Tuning an antibody Fv against a Caldilineaceae nucleotidyltransferase

Target, a nucleotidyltransferase from unclassified Caldilineaceae (possibly one domain): MKAQIEIPKDVVADFCQRHQIRRLALLQKSLTSEADLDLIVEFESDAKVGLLHLARMEKELSEALDRSTHLLTYKGVEKSPNPLFKEAIVDSAVIQYEHE

Starting antibody Fv: VH: DVQLQESGPSLVKPSQTLSLTCSVTGDTIKVYYWSWIRKFPGNRLEYMGYVLSNGNTKYNPSLKSRISITRDTSKNQYYLDLNSVTTEDTATYYCANLSLRYWGQGTLVTVSA VL: DIVLTQSPATLSVTPGNSVSLSCRASQSVNNALHWYQQKSHESPRLLIKYASERLSGIPSRFRGRGRGTRFRLSINSVETEDFGMYFCQQRFSFPYTFGGGTKLEIK

In silico complex, binder last:
């Protein structure tokens, strides 16, 4: 289980607003490395997001938080054939930002 | 590569406003959020505050309403204004990114009558 | 504000020997404790982030450890280029605060 890490809420809010993210959650359990932040995001319904956009978002957020970050999407998680992976994601996620 | 450089006057009189500029060159995508830090004589460091890309700021309460950090995105510059200075504000001032990975060279500002 | 107390204030060491620098926080900062080096006439340089993660290019003789309220920076086999000021900083809770520093000097 990752140590509790204080993520600056105003930085996360700025990032999510600029990238049309409706919801962002932090996974408490590492998927690859304890040093990394694993985040799951849900975009606004009208957002256009491609692989290059996601890669740029990861780079930007990694620089702001000074931690390697990995972005998963809720849609990508829903398509996973592994039910243990999906359950681990859902059980581990802690909401950091949500647009009302 | 990212380079940050502070500029402004090296001498400011008490009760005046200390105003500094931080100019960013190089790979500016790596410096998205901007901070000011100062180092007093005697090696004490103080984190002054930061400004976000949307213009919102967060300031050290020790500076109360005396501090203003602003930015001009078209020029890749951000600015520090510190009002009503005293000799206790004499310090070397640094600009840096939020994670303090990239620092400017620092500029000494002396507050003296 | 979270107060960081660094000790000792000054360490005198002969090159080749090892040292350990201490940083104590007035309350838990989990692992959000970072170490900087500042040599004369230079800007601070981030060495270690999140208590133990060396930045790229930092020699392996620098090691950080700790969690909560007690942290240490070790320098094995000090080299002449290592002399200068060392600061800890917490980024757990705003305002982000620095310790008072430890001066590492030649014996």
């Amino acid at each position: 289980m990752k140590a509790q890490i204080e993520i600056p809420k105003d930085v996360v809010a700025d990032f999510c607003q600029r990238h049309q993210i409706r919801r962002l959650a932090l996974l408490q359990k590492s998927l690859t490395s304890e040093a990394d932040l694993d985040l799951i995001v849900e975009f606004e319904s009208d957002a256009k997001v491609g692989l290059l956009h996601l890669a740029r978002m990861e780079k930007e957020l990694s620089e702001a938080l000074d931690r390697s970050t990995h972005l998963l999407t809720y849609k990508g998680v829903e398509k996973s054939p592994n039910p243990l992976f999906k359950e681990a994601i859902v059980d581990s996620a802690v909401i950091q930002y949500e647009h009302e | 590569d990212v380079q940050l450089q502070e500029s402004g006057p090296s001498l400011v009189k008490p009760s005046q406003t200390l105003s500094l500029t931080c100019s960013v060159t190089g790979d500016t995508i790596k410096v998205y959020y901007w901070s000011w830090i100062r180092k007093f004589p005697g090696n004490r460091l103080e984190y002054m505050g930061y400004v976000l890309s949307n213009g919102n700021t967060k300031y050290n309460p020790s500076l109360k309403s005396r501090i203003s950090i602003t930015r001009d995105t078209s020029k890749n510059q951000y600015y520090l204004d510190l009002n009503s200075v005293t000799t206790e504000d004499t310090a070397t001032y640094y600009c840096a990114n939020l994670s303090l990975r990239y620092w400017g060279q620092g500029t000494l500002v002396t507050v003296s009558a | 504000d979270i107060v960081l107390t660094q000790s000792p204030a000054t360490l005198s060491v002969t090159p080749g020997n090892s040292v350990s620098l201490s940083c104590r926080a007035s309350q838990s900062v989990n692992n959000a404790l970072h170490w900087y080096q500042q040599k004369s006439h230079e800007s601070p340089r981030l060495l270690i982030k999140y208590a133990s993660e060396r930045l790229s290019g930092i020699p392996s003789r620098f090691r950080g450890r700790g969690r909560g309220t007690r942290f240490r920076l070790s320098i094995n086999s000090v080299e002449t280029e290592d002399f200068g000021m060392y600061f800890c900083q917490q980024r757990f809770s705003f305002p982000y605060t620095f310790g008072g520093g430890t001066k590492l000097e030649i014996k």

The site is largely helical and acidic: target Asp10, Asp14, Glu60 and Glu63 lie alongside Val11, Ala64 and Arg18, with Asp66 and Arg67 in a neighbouring loop. Binder residues are marked HC (heavy chain) or LC (light chain), and unmarked residues are the target's. Numbering is sequential along each chain. Every structure and outcome here is computed, not measured.

The starting design is the first baseline. What happens with HC Y32W plus LC K49N, Y50Q and F92I?

Prediction: The modelled interface deteriorates sharply. The edits replace framework LC Lys49, which salt-bridges Asp66, and two tyrosines that hydrogen-bond to Arg18 and the Leu65 backbone. Those losses may matter, but no reliable pose emerges to show it.

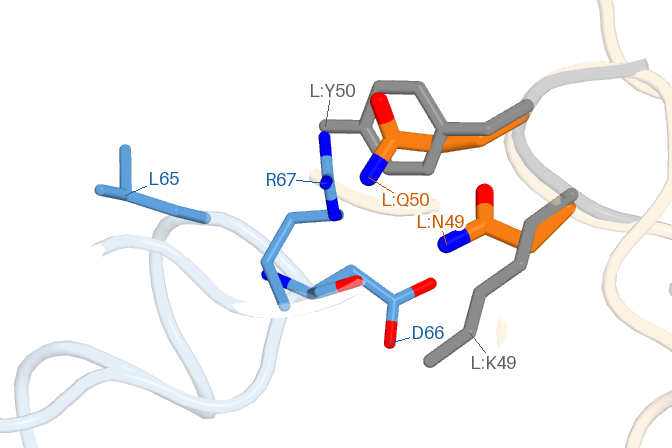
LC Y50Q and K49N are overlaid on the baseline pose by Leu65, Asp66 and Arg67, with old side chains gray, new ones orange and target residues blue. Only one of the repeated predictions is pictured each time, with dashes for its possible hydrogen bonds; the text goes by what most predictions agree on, which may be fewer bonds.

What about HC Y32W and N97H with LC N31D and Y50K?

Prediction: The modelled interface deteriorates. In CDR-L2, LC Tyr50 rests against Arg67, and lysine trades its ring for a like charge. The new pose is too uncertain to confirm repulsion.

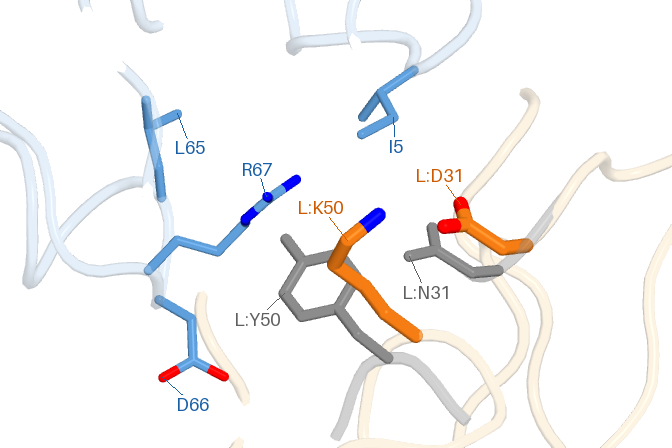
LC Y50K and N31D appear with Ile5, Leu65, Asp66 and Arg67.

How do HC S99N and Y102K fare with LC N31V?

Prediction: They make the modelled interface deteriorate greatly, leaving no dependable pose. In CDR-H3, HC Ser99 sits against Asp66, where asparagine may fit poorly. The other two positions have little contact to lose.

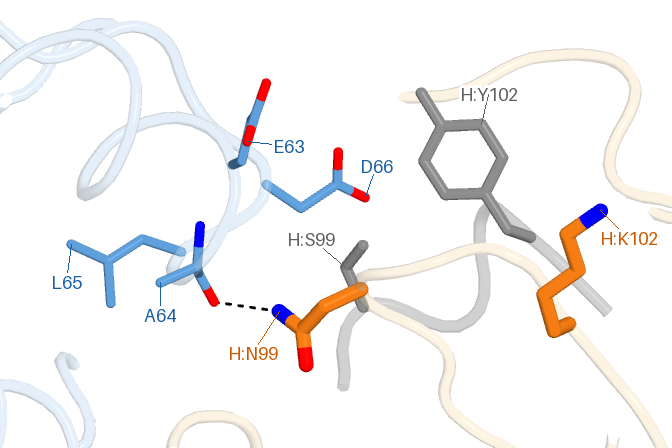
HC S99N and Y102K appear beside Glu63 through Asp66.

What follows from HC Y50S and S99R with LC N30S?

Prediction: A large deterioration of the modelled interface follows. HC Tyr50 in CDR-H2 hydrogen-bonds to Asp10, and LC Asn30 to the Gln4 backbone. Serines may be too short for either job, though the new contacts are unresolved.

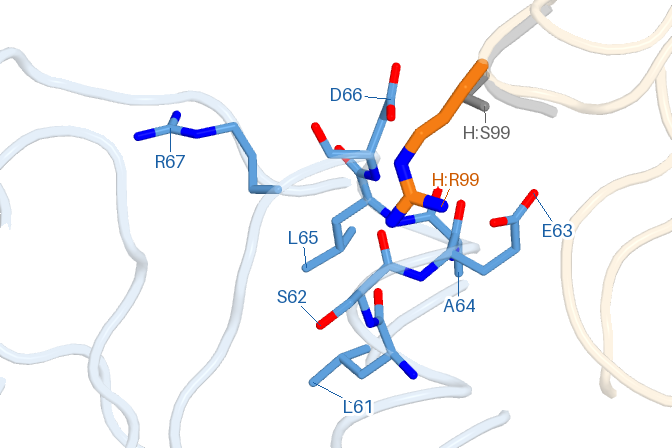
HC S99R is overlaid on the baseline pose beside Leu61 through Arg67.

What do HC S53D and L98S do alongside LC F92I?

Prediction: The modelled interface deteriorates severely. HC Ser53 in CDR-H2 hydrogen-bonds to both Asp14 and Arg18. Aspartate could suit the arginine yet repel Asp14, an inference made without a trustworthy pose.

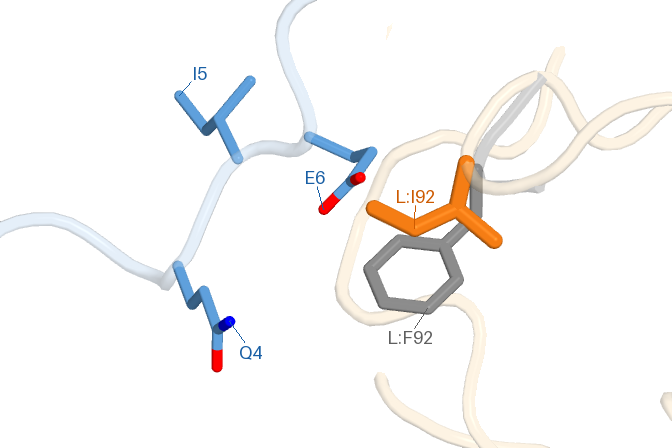
LC F92I is overlaid on the baseline pose near Gln4, Ile5 and Glu6.

And HC Y102L with LC Y50I?

Prediction: Here the modelled interface deteriorates markedly, and the binder's placement is uncertain. HC Tyr102 only grazes Glu63, whereas LC Tyr50 makes a hydrogen bond to the Leu65 backbone that an isoleucine side chain cannot. Neither edit is tested alone.

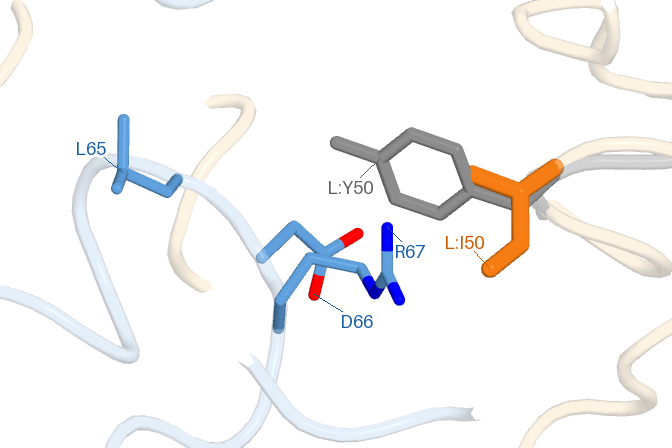
LC Y50I is overlaid on the baseline pose by Leu65, Asp66 and Arg67.

What if HC Y32F, Y33W and L52K accompany LC Y50I?

Prediction: The modelled interface deteriorates steeply, with no convincing pose. HC Tyr33 in CDR-H1 nestles against Val11, Asp14 and Ala64 while hydrogen-bonding to Asp14 and Arg18. Tryptophan is bulkier and lacks the hydroxyl, and phenylalanine drops HC Tyr32's hydroxyl too, so this polar network plausibly suffers.

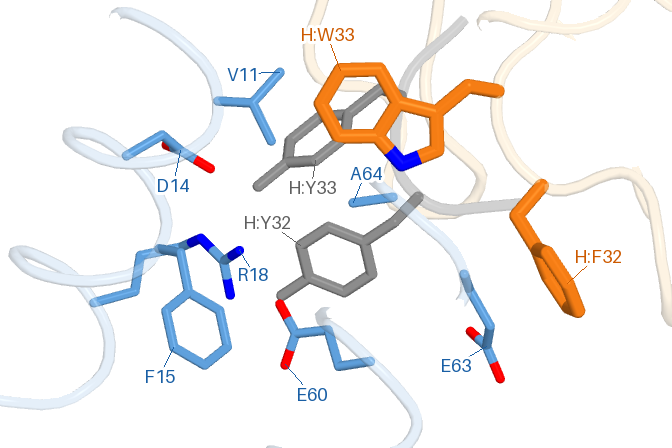
HC Y33W and Y32F appear with Val11, Asp14, Arg18, Glu60 and Ala64.

How does a design with HC L52W and LC E53R do?

Prediction: Its modelled interface deteriorates greatly. HC Leu52 lies against Asp10 and Asp14, where tryptophan may crowd the helix, and LC E53R puts positive charge near Arg67. Without a settled pose, both explanations are tentative.

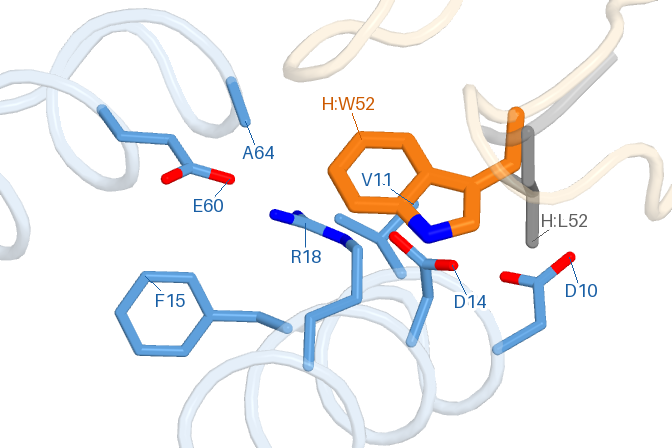
HC L52W is overlaid on the baseline pose near Asp10, Val11, Asp14 and Arg18.

What comes of HC Y50R with LC N30V and N31Q?

Prediction: The modelled interface deteriorates sharply, and no credible pose results. Arginine might seem a natural partner for Asp10, but it gives up the ring and hydroxyl of HC Tyr50. In CDR-L1, valine lacks the amide LC Asn30 can offer the Gln4 backbone.

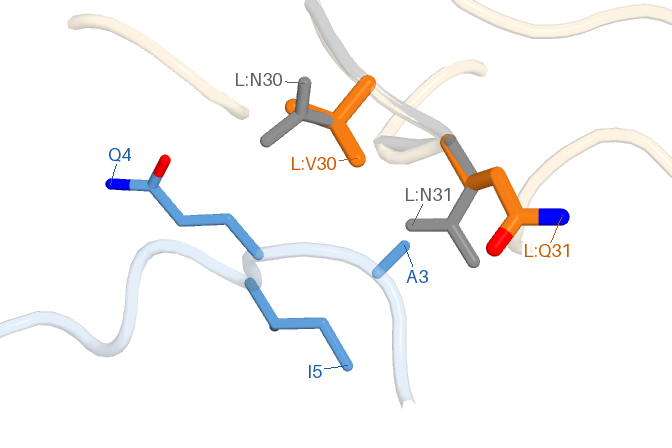
LC N30V and N31Q are overlaid on the baseline pose by Ala3, Gln4 and Ile5.

What about HC S99T with LC Y50R and F92L?

Prediction: The modelled interface improves, and this design becomes the baseline. HC Thr99, a methyl group larger than serine, keeps the Asp66 contact and adds Leu65. LC Arg50 hydrogen-bonds to the backbone of Asp66 instead of Leu65 and still lies against Arg67 despite their like charges. LC Leu92 in CDR-L3 keeps touching Glu6. A closer fit to the Asp66 loop may be responsible, but no single edit can be credited.

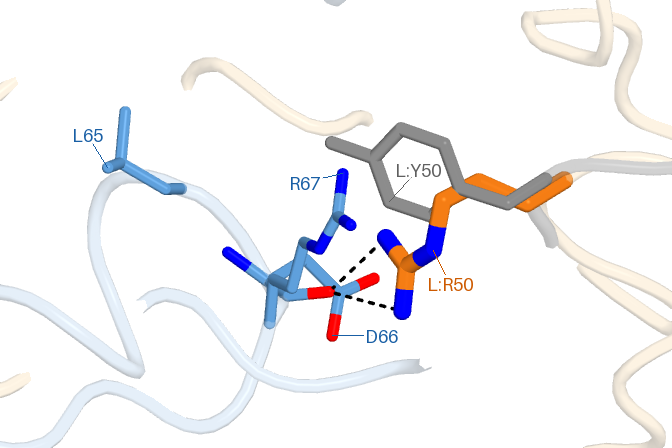
LC Y50R appears with Leu65, Asp66 and Arg67.

What happens with HC I29E and V31I, both in CDR-H1?

Prediction: The pair improves the modelled interface and joins the baseline. The contacts do not explain why. HC Glu29 loses isoleucine's contact with Lys59, HC position 31 has no steady partner before or after, and HC Asn54 stops packing against Asp14.

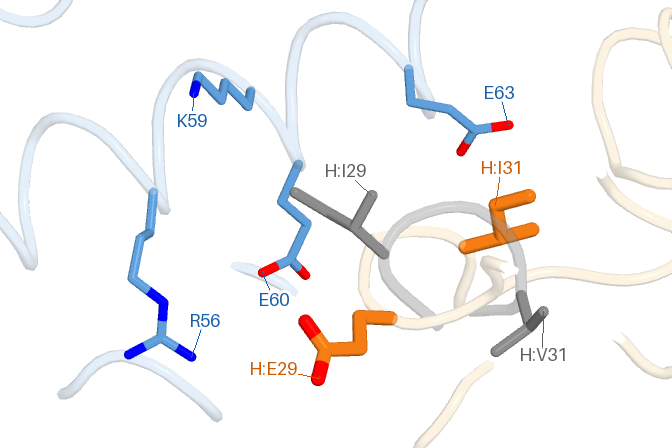
HC I29E and V31I appear with Arg56, Lys59, Glu60 and Glu63.

How do HC L52F and S53P fare with LC A32D?

Prediction: The modelled interface deteriorates severely. The pose moves, with HC Phe52 meeting Asp14 and Arg18 where leucine covers Asp10, Val11 and Asp14. HC Pro53 touches Arg18 and Glu60 without serine's hydrogen bonds, and LC Asp32 merely brushes Pro8. HC Tyr33 lets go of Val11 and Asp14, which new contacts around Glu60 apparently cannot offset.

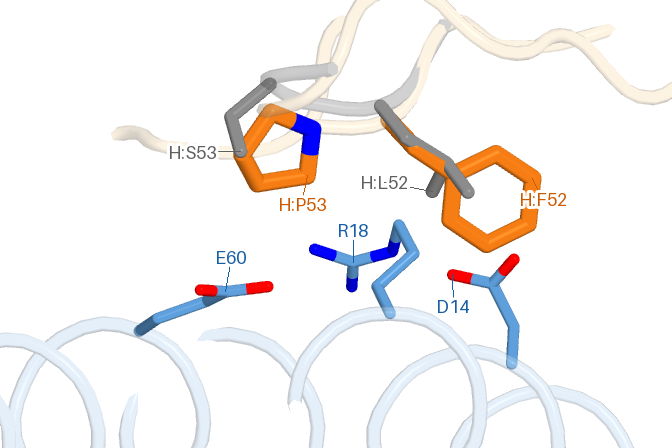
HC L52F and S53P appear with Asp14, Arg18 and Glu60, the old binder overlaid on the new pose.

What do HC Y32P and L98P do with LC L92F?

Prediction: With these edits the modelled interface deteriorates. HC Pro32 only skims Arg18 and Glu60, where tyrosine packs, HC Pro98 loses Val11, and LC Phe92 hardly reaches Glu6. The binder shifts, and HC Tyr33 loses its hydrogen bonds to Asp14 and Arg18, perhaps because the prolines reshape their loops.

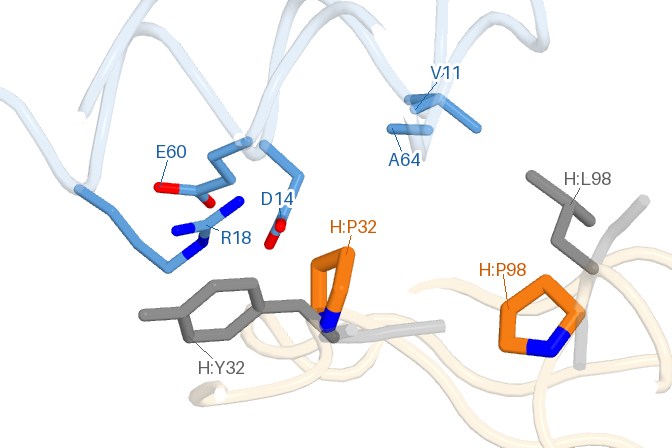
HC Y32P and L98P appear with Val11, Asp14, Arg18, Glu60 and Ala64.

And HC K30F with LC L92S?

Prediction: The modelled interface deteriorates greatly, leaving no reliable pose. In the baseline, HC Lys30 only grazes Glu60 and Glu63, and LC Leu92 rests on Glu6. These modest contacts do not readily explain so large an effect.

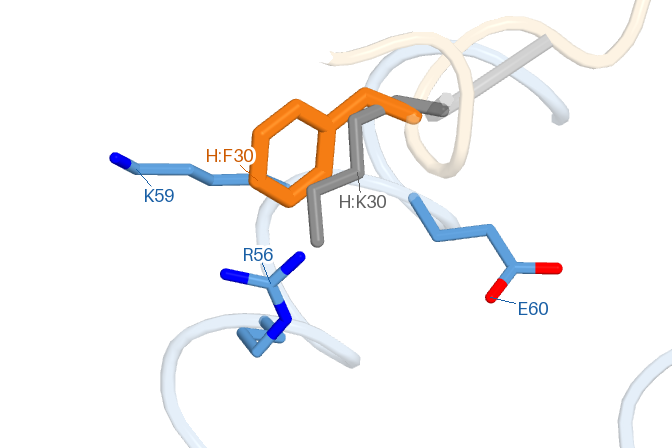
HC K30F appears with Arg56, Lys59 and Glu60.

What if HC K30F and Y32H come with LC R50I and L92S?

Prediction: The modelled interface improves, and all four edits enter the baseline. HC Phe30 lies across Arg56, Lys59 and Glu60, probably on their hydrocarbon stems, while HC His32 keeps tyrosine's contacts with Arg18 and Glu60. LC Ile50 meets Asp66 and Arg67 without arginine's hydrogen bond or like charge, and LC Ser92 scarcely reaches Glu6. HC Glu29 gains a salt bridge to Arg56, while HC Arg101 and LC Lys49 lose theirs to Asp66. Only HC Y32H and LC R50I separate this design from the previous one, so one or both account for the reversal.

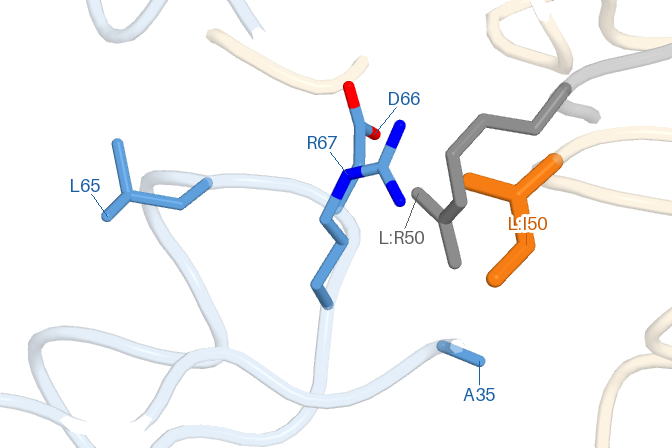
LC R50I appears with Ala35, Leu65, Asp66 and Arg67.

What comes of HC E29K, F30Q and L52N with LC N30H?

Prediction: A steep deterioration of the modelled interface results. Lysine reverses the charge that pairs with Arg56, and polar amides replace the hydrophobic packing of HC Phe30 and HC Leu52. Any of these could contribute, and the new pose is unresolved.

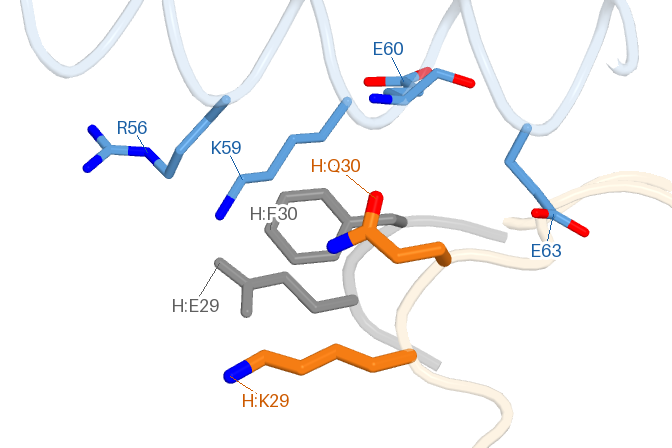
HC F30Q and E29K appear with Arg56, Lys59, Glu60 and Glu63.

The best design carries HC I29E, K30F, V31I, Y32H and S99T with LC Y50I and F92S. Its modelled interface improves greatly on the start and is predicted with moderate confidence.

Final design: VH: DVQLQESGPSLVKPSQTLSLTCSVTGDTEFIHYWSWIRKFPGNRLEYMGYVLSNGNTKYNPSLKSRISITRDTSKNQYYLDLNSVTTEDTATYYCANLTLRYWGQGTLVTVSA VL: DIVLTQSPATLSVTPGNSVSLSCRASQSVNNALHWYQQKSHESPRLLIKIASERLSGIPSRFRGRGRGTRFRLSINSVETEDFGMYFCQQRSSFPYTFGGGTKLEIK

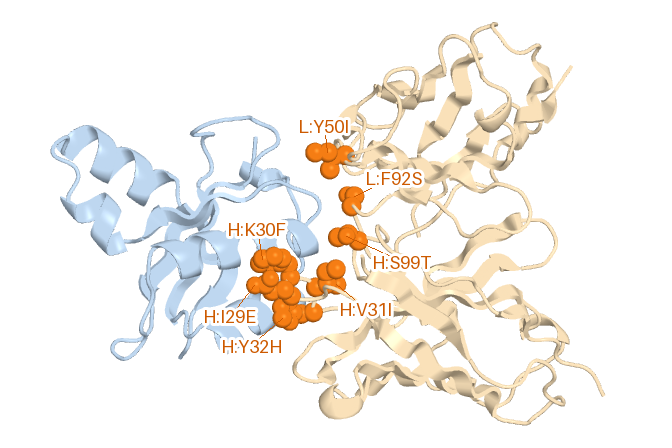
The final complex shows the target in pale blue and the binder in pale orange, with side chains that differ from the start as orange spheres.

The predictions favor a preserved core on the Asp10 to Arg18 helix: HC Tyr33 and HC Tyr50 for combined packing and hydrogen bonding, small polar HC Ser53 and HC Asn54 at Asp14, and aliphatic HC Leu52 and HC Leu98 over Val11. Toward Arg56 and Glu60, they favor acidic HC Glu29 together with the rings of HC Phe30 and HC His32. Around the Asp66 loop, compact HC Thr99 and LC Ile50 supply packing, LC Asn31 hydrogen-bonds to Arg67, and HC Arg101 and LC Arg91 pair with Glu63 and Asp66 respectively.

They disfavor designs that put proline in the heavy-chain contact loops, replace either core tyrosine, or give HC position 52 an aromatic or polar side chain. Because edits always come in groups, these lessons depend on context: HC Phe30, LC Ile50 and LC Ser92 each appear in much poorer designs as well as in the best one.